# Nanobody variants against a YdhG-like domain-containing protein

The target is a YdhG-like domain-containing protein from Bacteroidota.

Target sequence: MSSKKVDEFLEKLEHPLKEEMMALRDTIMKVHSEITEDVKWGGPSFYYKGDIATFSLRVKDTLTLVFHQAEGLTSGSVLEPASKGKAYAKFKSLDEVEAKSKELQAVIKQWIQLRDKS

Starting nanobody, numbered sequentially along the chain: EVQLVESGGGVVQPGGSLRLSCAASGFFFEYIPLYWYRQAAGIERELIASIDSDGNTDYVDSVKGRFTISRDNSENTMYLQMNSLRAEDTGLYYCASGFGPDSELEDDEFYWGQGTLVTVSS

Predicted structure:
């Protein structure tokens, strides 16, 4: 149901970075079979024992993945710290998605590890 | 272009009722969370009610049992039914939406309406 909801949202979406979003969706969902997805807060959102991250579609030339609770995540350079314990991962092209994919997956694995310890 | 427009504010006596509306345009309305904020003179806006895209609601204690938030996805409209109004309910009422849970959003991650004034006076 929720993956169908994401598919329907993407089918309707007109955004310059839609291909980048679809590639990031696949990259995130491959990390663990129990990651679930939904459309929340106006964009695709990913969940594993808590809300991991949500796409922000607010800026047309930059695709932002908002990590809702980034405390305890170590990222190299893929996460840009934000206020209230959040962080952003930003992408402007498919080349950037590919270049940052392994680091992004490492962040998701850290999230899973932290949530599994709870 | 996204836009939120409130209506339904007015002057009402204590114990009275008002229904506020928030019309949304430029959104995928069925996928967004919706919020009512209230701002009394001299204080910051406070969240008073929320409804997510699945229809789950939440309220602050001061309005619980008196106010009801709802949404009509076919009309792209959110409502706030306000009953048993009190003088302390006086203020500007804003509808809002944003990207993420309301407690985790920055002001620049919200879309805001212009507000509708509710005055509760005897």
């Amino acid at each position: 149901m929720s993956s169908k909801k994401v598919d329907e949202f993407l089918e309707k979406l007109e955004h310059p970075l839609k291909e980048e979003m679809m590639a990031l969706r696949d990259t995130i969902m491959k990390v663990h079979s129990e990651i679930t997805e939904d459309v929340k807060w106006g964009g695709p959102s990913f969940y594993y024992k808590g809300d991991i991250a949500t796409f922000s579609l607010r800026v047309k030339d930059t695709l932002t993945l908002v990590f809702h609770q980034a405390e305890g995540l170590t990222s190299g350079s893929v996460l840009e710290p934000a206020s209230k314990g959040k962080a952003y991962a930003k992408f402007k092209s498919l080349d950037e998605v590919e270049a940052k994919s392994k680091e992004l997956q490492a962040v998701i694995k850290q999230w899973i590890q932290l949530r599994d310890k709870s | 272009e996204v836009q939120l427009v409130e209506s339904g504010g007015g002057v009402v006596q204590p114990g009275g009722s008002l229904r506020l509306s928030c019309a949304a345009s430029g959104f995928f309305f069925e996928y967004i969370p919706l919020y009512w904020y209230r701002q009394a003179a001299g204080i910051e806006r406070e969240l008073i009610a929320s409804i997510d895209s699945d229809g789950n609601t939440d309220y602050v204690d001061s309005v619980k049992g008196r106010f009801t938030i709802s949404r009509d996805n076919s009309e792209n409209t959110m409502y706030l039914q306000m009953n048993s109004l009190r003088a302390e309910d006086t203020g500007l009422y804003y509808c809002a939406s944003g990207f993420g849970p309301d407690s985790e959003l920055e002001d620049d991650e919200f879309y805001w309406g212009q507000g509708t004034l509710v005055t509760v006076s005897s």

Nothing here is measured in a lab: every structure and outcome is a computed prediction.

1. The first variant, F99D/D108E, alters the binder's CDR3 loop. Phe99 rests against the target's Trp41 and Arg58, while Asp108 has no consistent contact. With these changes, the binder is expected to bind less tightly than the starting design, which is kept. No reliable pose emerges. Aspartate might seem a natural partner for arginine, but it probably cannot replace the broad surface of an aromatic ring.

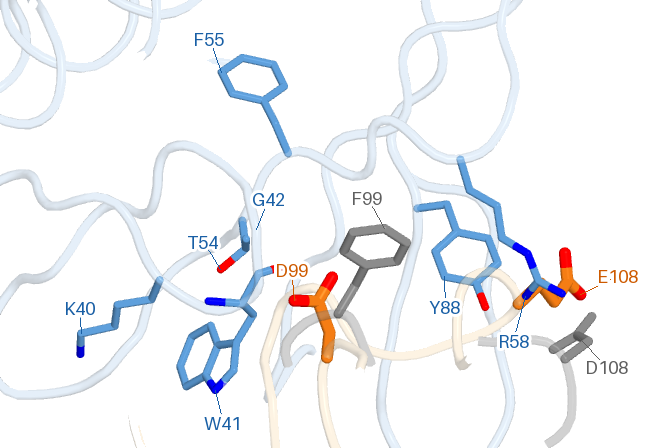
F99D/D108E on the earlier design's pose, with old side chains gray, new ones orange and target residues, including Trp41 and Arg58, blue. The close-ups each come from a single predicted structure, whose polar contacts are dashed; some don't hold up in repeat predictions, and the text doesn't count them.

2. F28Y/Y31E moves to CDR1, where Phe28 touches the target's Leu13 and Tyr31 touches its Phe9. Predicted affinity falls, so the starting design remains the best design so far. The variant cannot be placed with confidence. A charged glutamate would plausibly be a poor neighbour for Phe9, although the two changes cannot be judged separately.

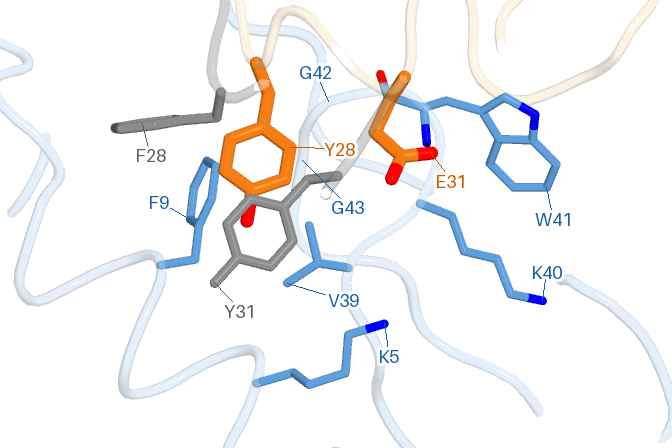
F28Y/Y31E with target residues Lys5, Phe9, Val39 and Trp41.

3. I32Y/E106N replaces Ile32, which has no stable contact, and Glu106, which grazes the target's Ser83, Lys84, Lys86 and Tyr88. The modelled interaction keeps about the strength of the best design so far, and neither change is adopted. The new pose is uncertain, but the result fits two side chains that contribute little to begin with.

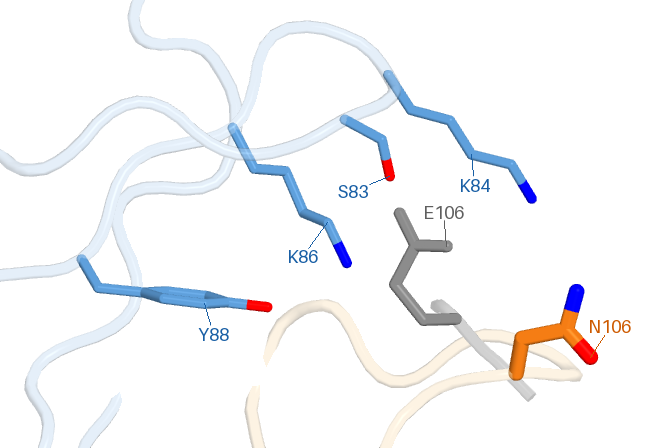
E106N on the earlier pose, with target residues Ser83, Lys84, Lys86 and Tyr88.

4. D54Y/F99T pairs a change at Asp54 in CDR2, which has no steady partner, with removal of the ring that lies against the target's Trp41 and Arg58. The calculations indicate that this disfavors complex formation, and the pair is dropped. There is no dependable pose to inspect, but threonine may be too short to cover the surface that phenylalanine does.

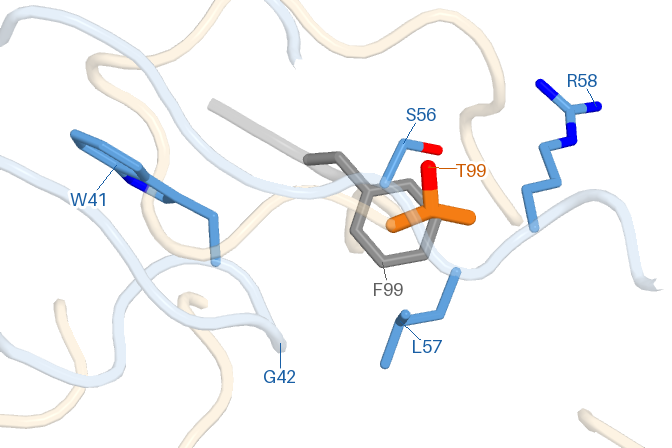
F99T on the earlier pose, with target residues Trp41, Gly42 and Arg58.

5. G100L adds a side chain at Gly100, a CDR3 residue with no persistent target contact. The binder is expected to bind less tightly, so glycine stays. The bound arrangement is unresolved, and contacts offer no explanation. In this setting, the loop may need glycine's flexibility or lack room for leucine.

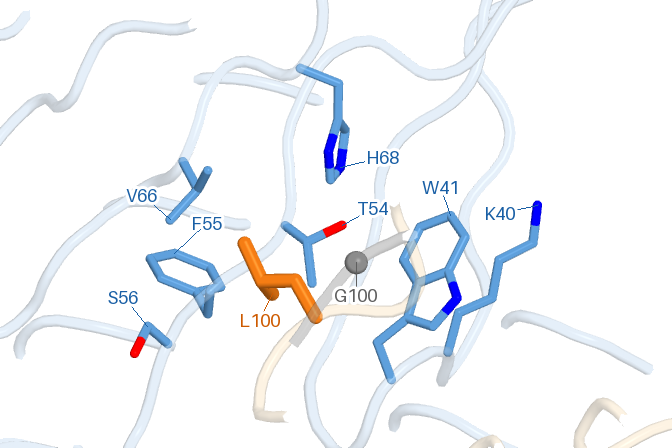
G100L on the earlier pose, with target residues Trp41, Val66 and His68.

6. F99W/D108S enlarges the ring that meets the target's Trp41 and Arg58 and removes the charge of the unengaged Asp108. Predicted affinity is about the same, and the starting design is retained. The binder shifts: Trp99 leans on Arg58, and the Ser108 backbone hydrogen-bonds to that same residue, while the Glu104 backbone loses its bond to the target's Lys86. Gains and losses may roughly cancel.

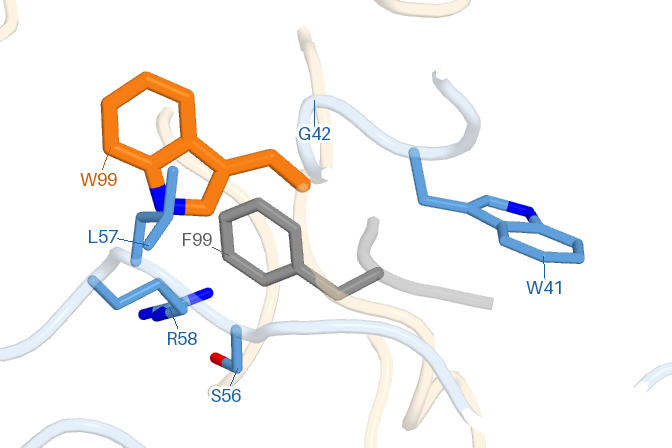
F99W with target residues Trp41, Ser56, Leu57 and Arg58.

7. F28N/Y31F changes the CDR1 rings that touch the target's Leu13 and Phe9, respectively. The computed interaction is about as strong as that of the best design so far, which stays in place. Asn28 forms a backbone-to-backbone hydrogen bond with the target's Arg58, and Phe31 covers both Phe9 and Leu13. One ring may thus be doing some of the work of two.

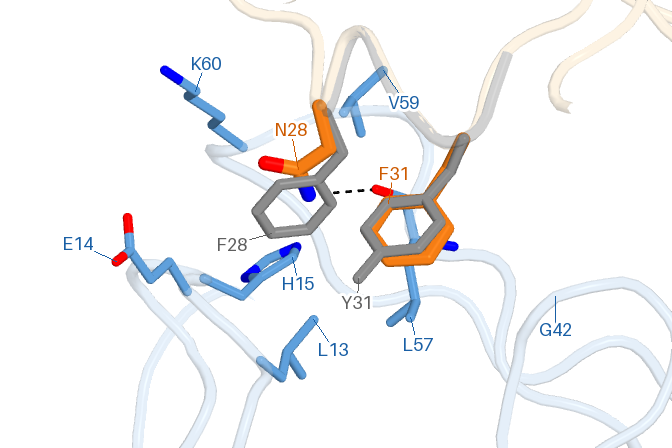
F28N/Y31F, with the old binder laid onto the new pose, near target residues Leu13, Glu14 and Leu57.

8. G100F/E106T replaces Gly100, which lacks a regular contact, and Glu106, which brushes the target around Ser83 and Lys86. The calculations point to less favorable complex formation, and both changes are discarded. No trustworthy pose is available. As with leucine, bulk at position 100 may not suit the starting loop, though E106T could also contribute.

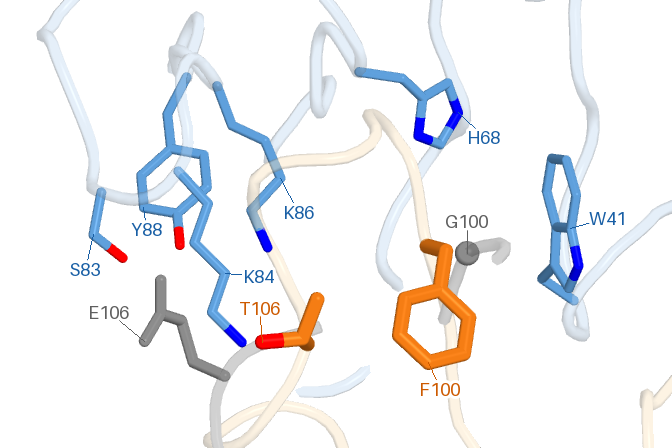
G100F/E106T on the earlier pose, with target residues Trp41, His68, Ser83 and Lys86.

9. Y31F/F99Y removes a hydroxyl from the ring against the target's Phe9 and adds one to the ring against its Trp41 and Arg58. The binder is expected to bind more tightly, and this becomes the best design so far. Phe31 contacts the target's Lys5, Phe9 and Val39, with a backbone-to-backbone hydrogen bond to Gly42. Tyr99 lies against Gly42, Ser56, Leu57 and Arg58. The binder's Glu30 also gains a salt bridge to Lys12, and its Ser53 a hydrogen bond to Lys5. Phenylalanine plausibly suits the greasier patch and tyrosine the more polar loop surface, but this variant isolates neither.

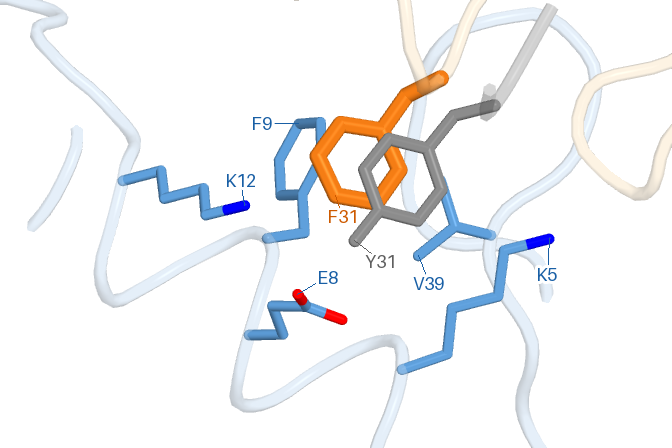
Y31F with target residues Lys5, Phe9, Lys12 and Val39.

10. F28Y/Y111S is made on this new background, where Phe28 sits among the target's Phe9, Lys12, Leu13 and Leu57, and Tyr111 rests on its Arg58. Predicted affinity diminishes, and the pair is set aside. With the pose in doubt, the cause could be lost aromatic cover for Arg58, the added hydroxyl at position 28, or both.

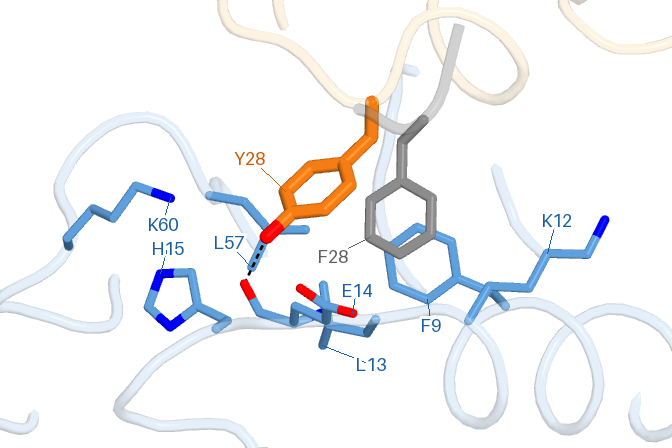
F28Y with target residues Phe9, Lys12, Leu13 and Leu57.

11. Y99K/E106Q replaces the tyrosine spanning the target's Gly42 and Ser56 to Arg58, along with a glutamate that only skims its Ser83 and Lys84. The modelled interaction is far weaker than that of the best design so far, and neither change is kept. No convincing pose is found. Lysine removes the ring and could bring a positive charge near Arg58, making it the likelier cause.

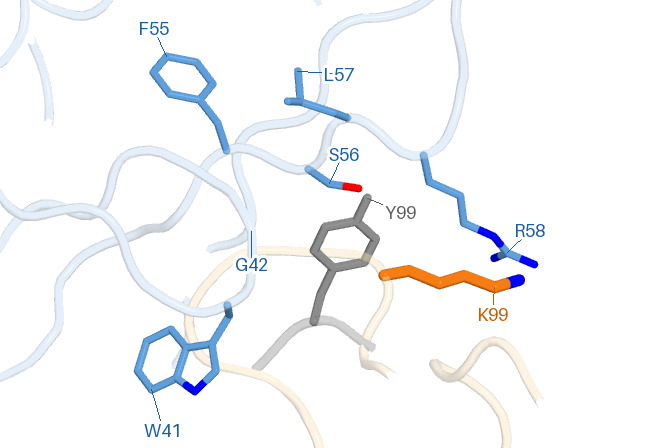
Y99K on the earlier pose, with target residues Gly42, Ser56, Leu57 and Arg58.

12. F28T/I32T puts threonine in place of Phe28, which contacts the target's Phe9, Lys12, Leu13 and Leu57, and of Ile32, which just reaches its Gly42. The calculations indicate that the pair disfavors binding, so it is not carried forward. The new contacts are uncertain, but a small polar residue at position 28 probably leaves that largely hydrophobic patch poorly covered.

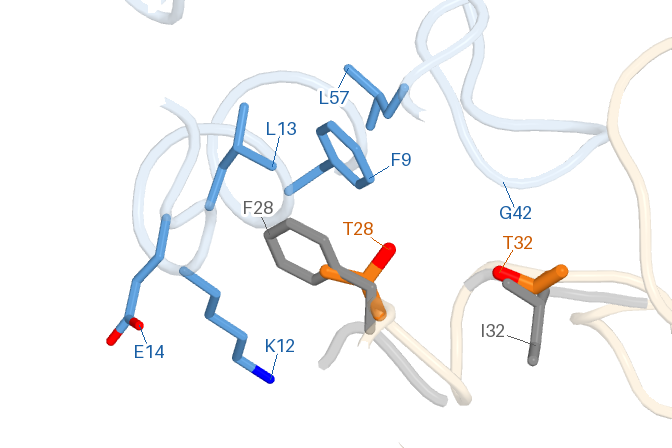
F28T/I32T with target residues Phe9, Leu13, Gly42 and Leu57.

13. F28Y/D102P adds a hydroxyl to Phe28, in that same patch, and puts proline at Asp102, which has no lasting target contact. The binder is expected to bind far more tightly, making this the best design so far. Tyr28 touches the target's Leu13 and Leu57 and hydrogen-bonds to the backbone of its Glu14. Pro102 has no steady contact either, yet its neighbours gain some: Glu104 lies against the target's His68 and hydrogen-bonds to it, and the Leu105 backbone bonds to Lys84. Proline restricts the backbone and may hold CDR3 in a useful shape. Neither change is tested alone, but the results of variants 2 and 10 evidently do not rule out Tyr28.

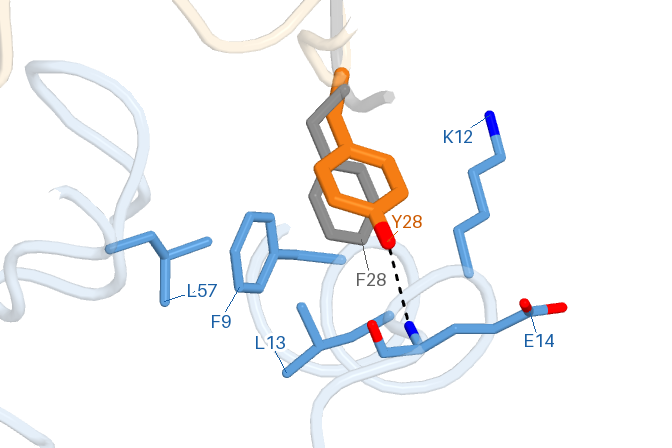
F28Y with target residues Leu13, Glu14 and Leu57.

14. G100L is applied to a design in which Gly100 lightly touches the target's Trp41. Predicted affinity improves, and leucine joins the best design so far. Leu100 nestles against the target's Val66 and Lys86. The binder's Glu109 now rests on Arg58, giving up its backbone hydrogen bond to that residue and its salt bridge to Lys86. Added nonpolar contact probably outweighs these losses. The same change is unfavorable in variant 5, which suggests that the intervening changes position the loop so that leucine fits.

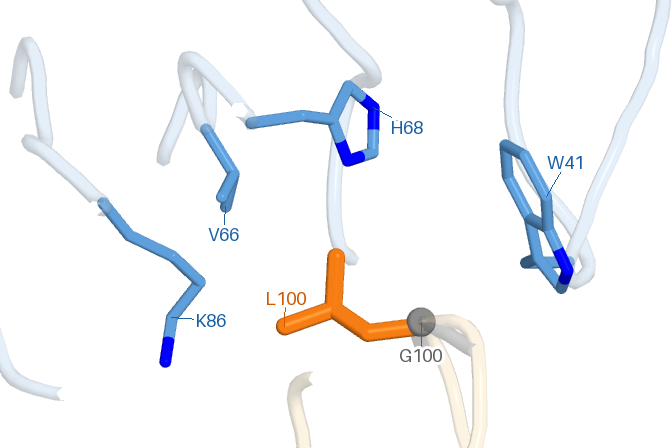
G100L with target residues Trp41, Val66, His68 and Lys86.

15. Y99F removes only the hydroxyl from Tyr99, which contacts the target's Gly42, Ser56, Leu57 and Arg58. The computed interaction loses strength, so tyrosine stays. Phe99 keeps Ser56 and Arg58 but exchanges Gly42 and Leu57 for Val66. Other CDR3 contacts rearrange too: Leu100 reaches the target's His68, while Glu106 loses its hydrogen bond to Ser83. The hydroxyl has no identified hydrogen-bond partner, so it may help by influencing how the ring and loop sit.

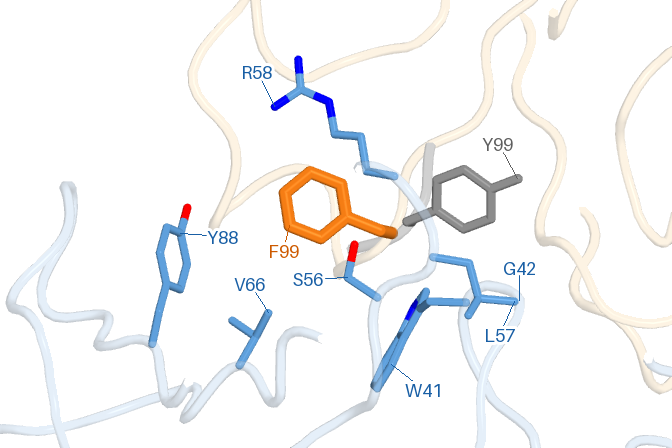
Y99F with target residues Gly42, Ser56, Leu57, Arg58 and Val66.

16. Y99G takes the whole side chain away from the target's Gly42 and Ser56 to Arg58. The calculations indicate that this strongly disfavors complex formation, and the change is rejected. Gly99 makes only glancing contact with the target's Trp41, Thr54 and Arg58. Some contacts appear elsewhere, including Tyr28 against the target's Phe9, but Glu106 again loses its bond to Ser83. The larger penalty than with phenylalanine suggests that the ring itself supplies important packing.

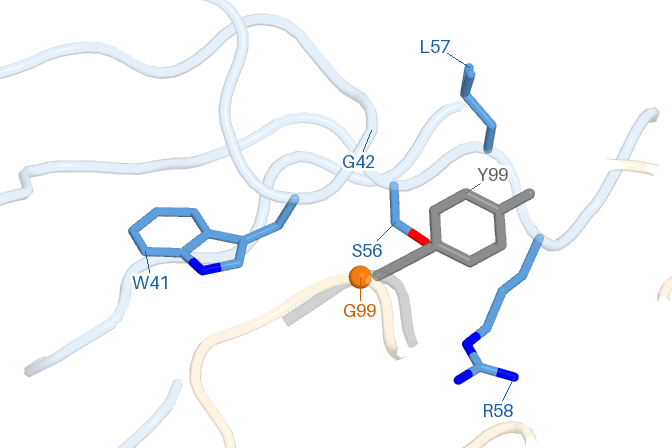
Y99G with target residues Trp41, Gly42, Ser56, Leu57 and Arg58.

17. Y99M/P101I replaces the same tyrosine, against the target's Gly42 and Ser56 to Arg58, together with Pro101, which lies on its Trp41. The binder is expected to bind far less tightly, and the best design so far is unchanged. The pose cannot be assigned reliably. Flexible methionine may be a poor substitute for a flat ring, and losing proline may loosen the loop, but their shares are unknown.

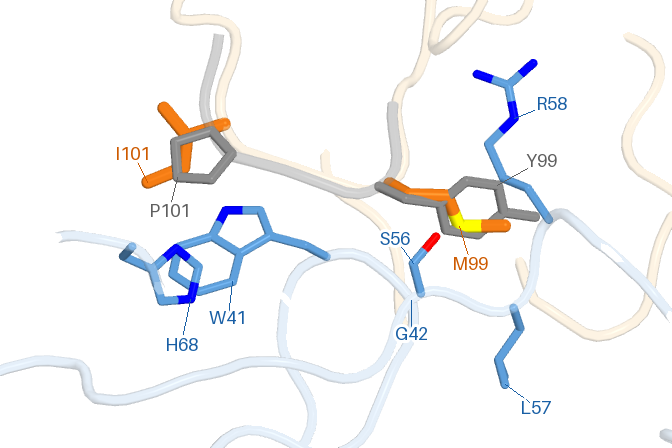
Y99M/P101I with target residues Trp41, Gly42, Arg58 and His68.

The best design overall comes from variant 14 and carries F28Y/Y31F/F99Y/G100L/D102P. Its interface is confidently modelled, and it is predicted to bind far more tightly than the starting design.

Final sequence: EVQLVESGGGVVQPGGSLRLSCAASGFYFEFIPLYWYRQAAGIERELIASIDSDGNTDYVDSVKGRFTISRDNSENTMYLQMNSLRAEDTGLYYCASGYLPPSELEDDEFYWGQGTLVTVSS

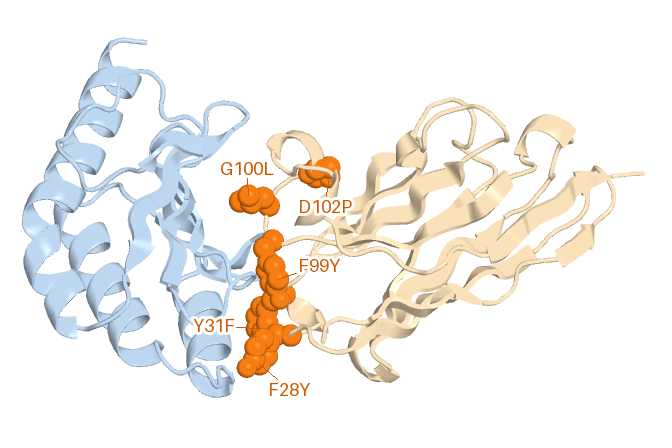
The whole final complex, with the target pale blue, the binder pale orange and side chains that differ from the start as orange spheres.

Against this target, the predictions favor aromatic residues in both CDR1 and CDR3. The clearest preference is for tyrosine at binder position 99, against the target's Gly42 and Ser56 to Arg58. In CDR1, the favored combination is Tyr28, which touches the target's Leu13 and Leu57 and bonds to the Glu14 backbone, with Phe31 against Lys5, Phe9 and Val39. Evidence for these two comes only from paired changes.

The favored CDR3 continues with a nonpolar Leu100 against the target's Val66 and Lys86, Pro101 sharing Trp41 with the binder's Pro33, and Pro102, which probably shapes the loop. Polar contacts complete the modelled interface. The binder's Glu30 pairs with Lys12 and its Ser53 and Asp54 with Lys5, while its residues 104 to 106 hydrogen-bond to His68, Ser83, Lys84 and Lys86.

The predictions argue against small, charged or other nonaromatic residues at position 99, and against bulk at 100 in the starting background. Glutamate at 31, threonine at 28, isoleucine at 101 and serine at 111 also call for caution, although each appears only alongside another change.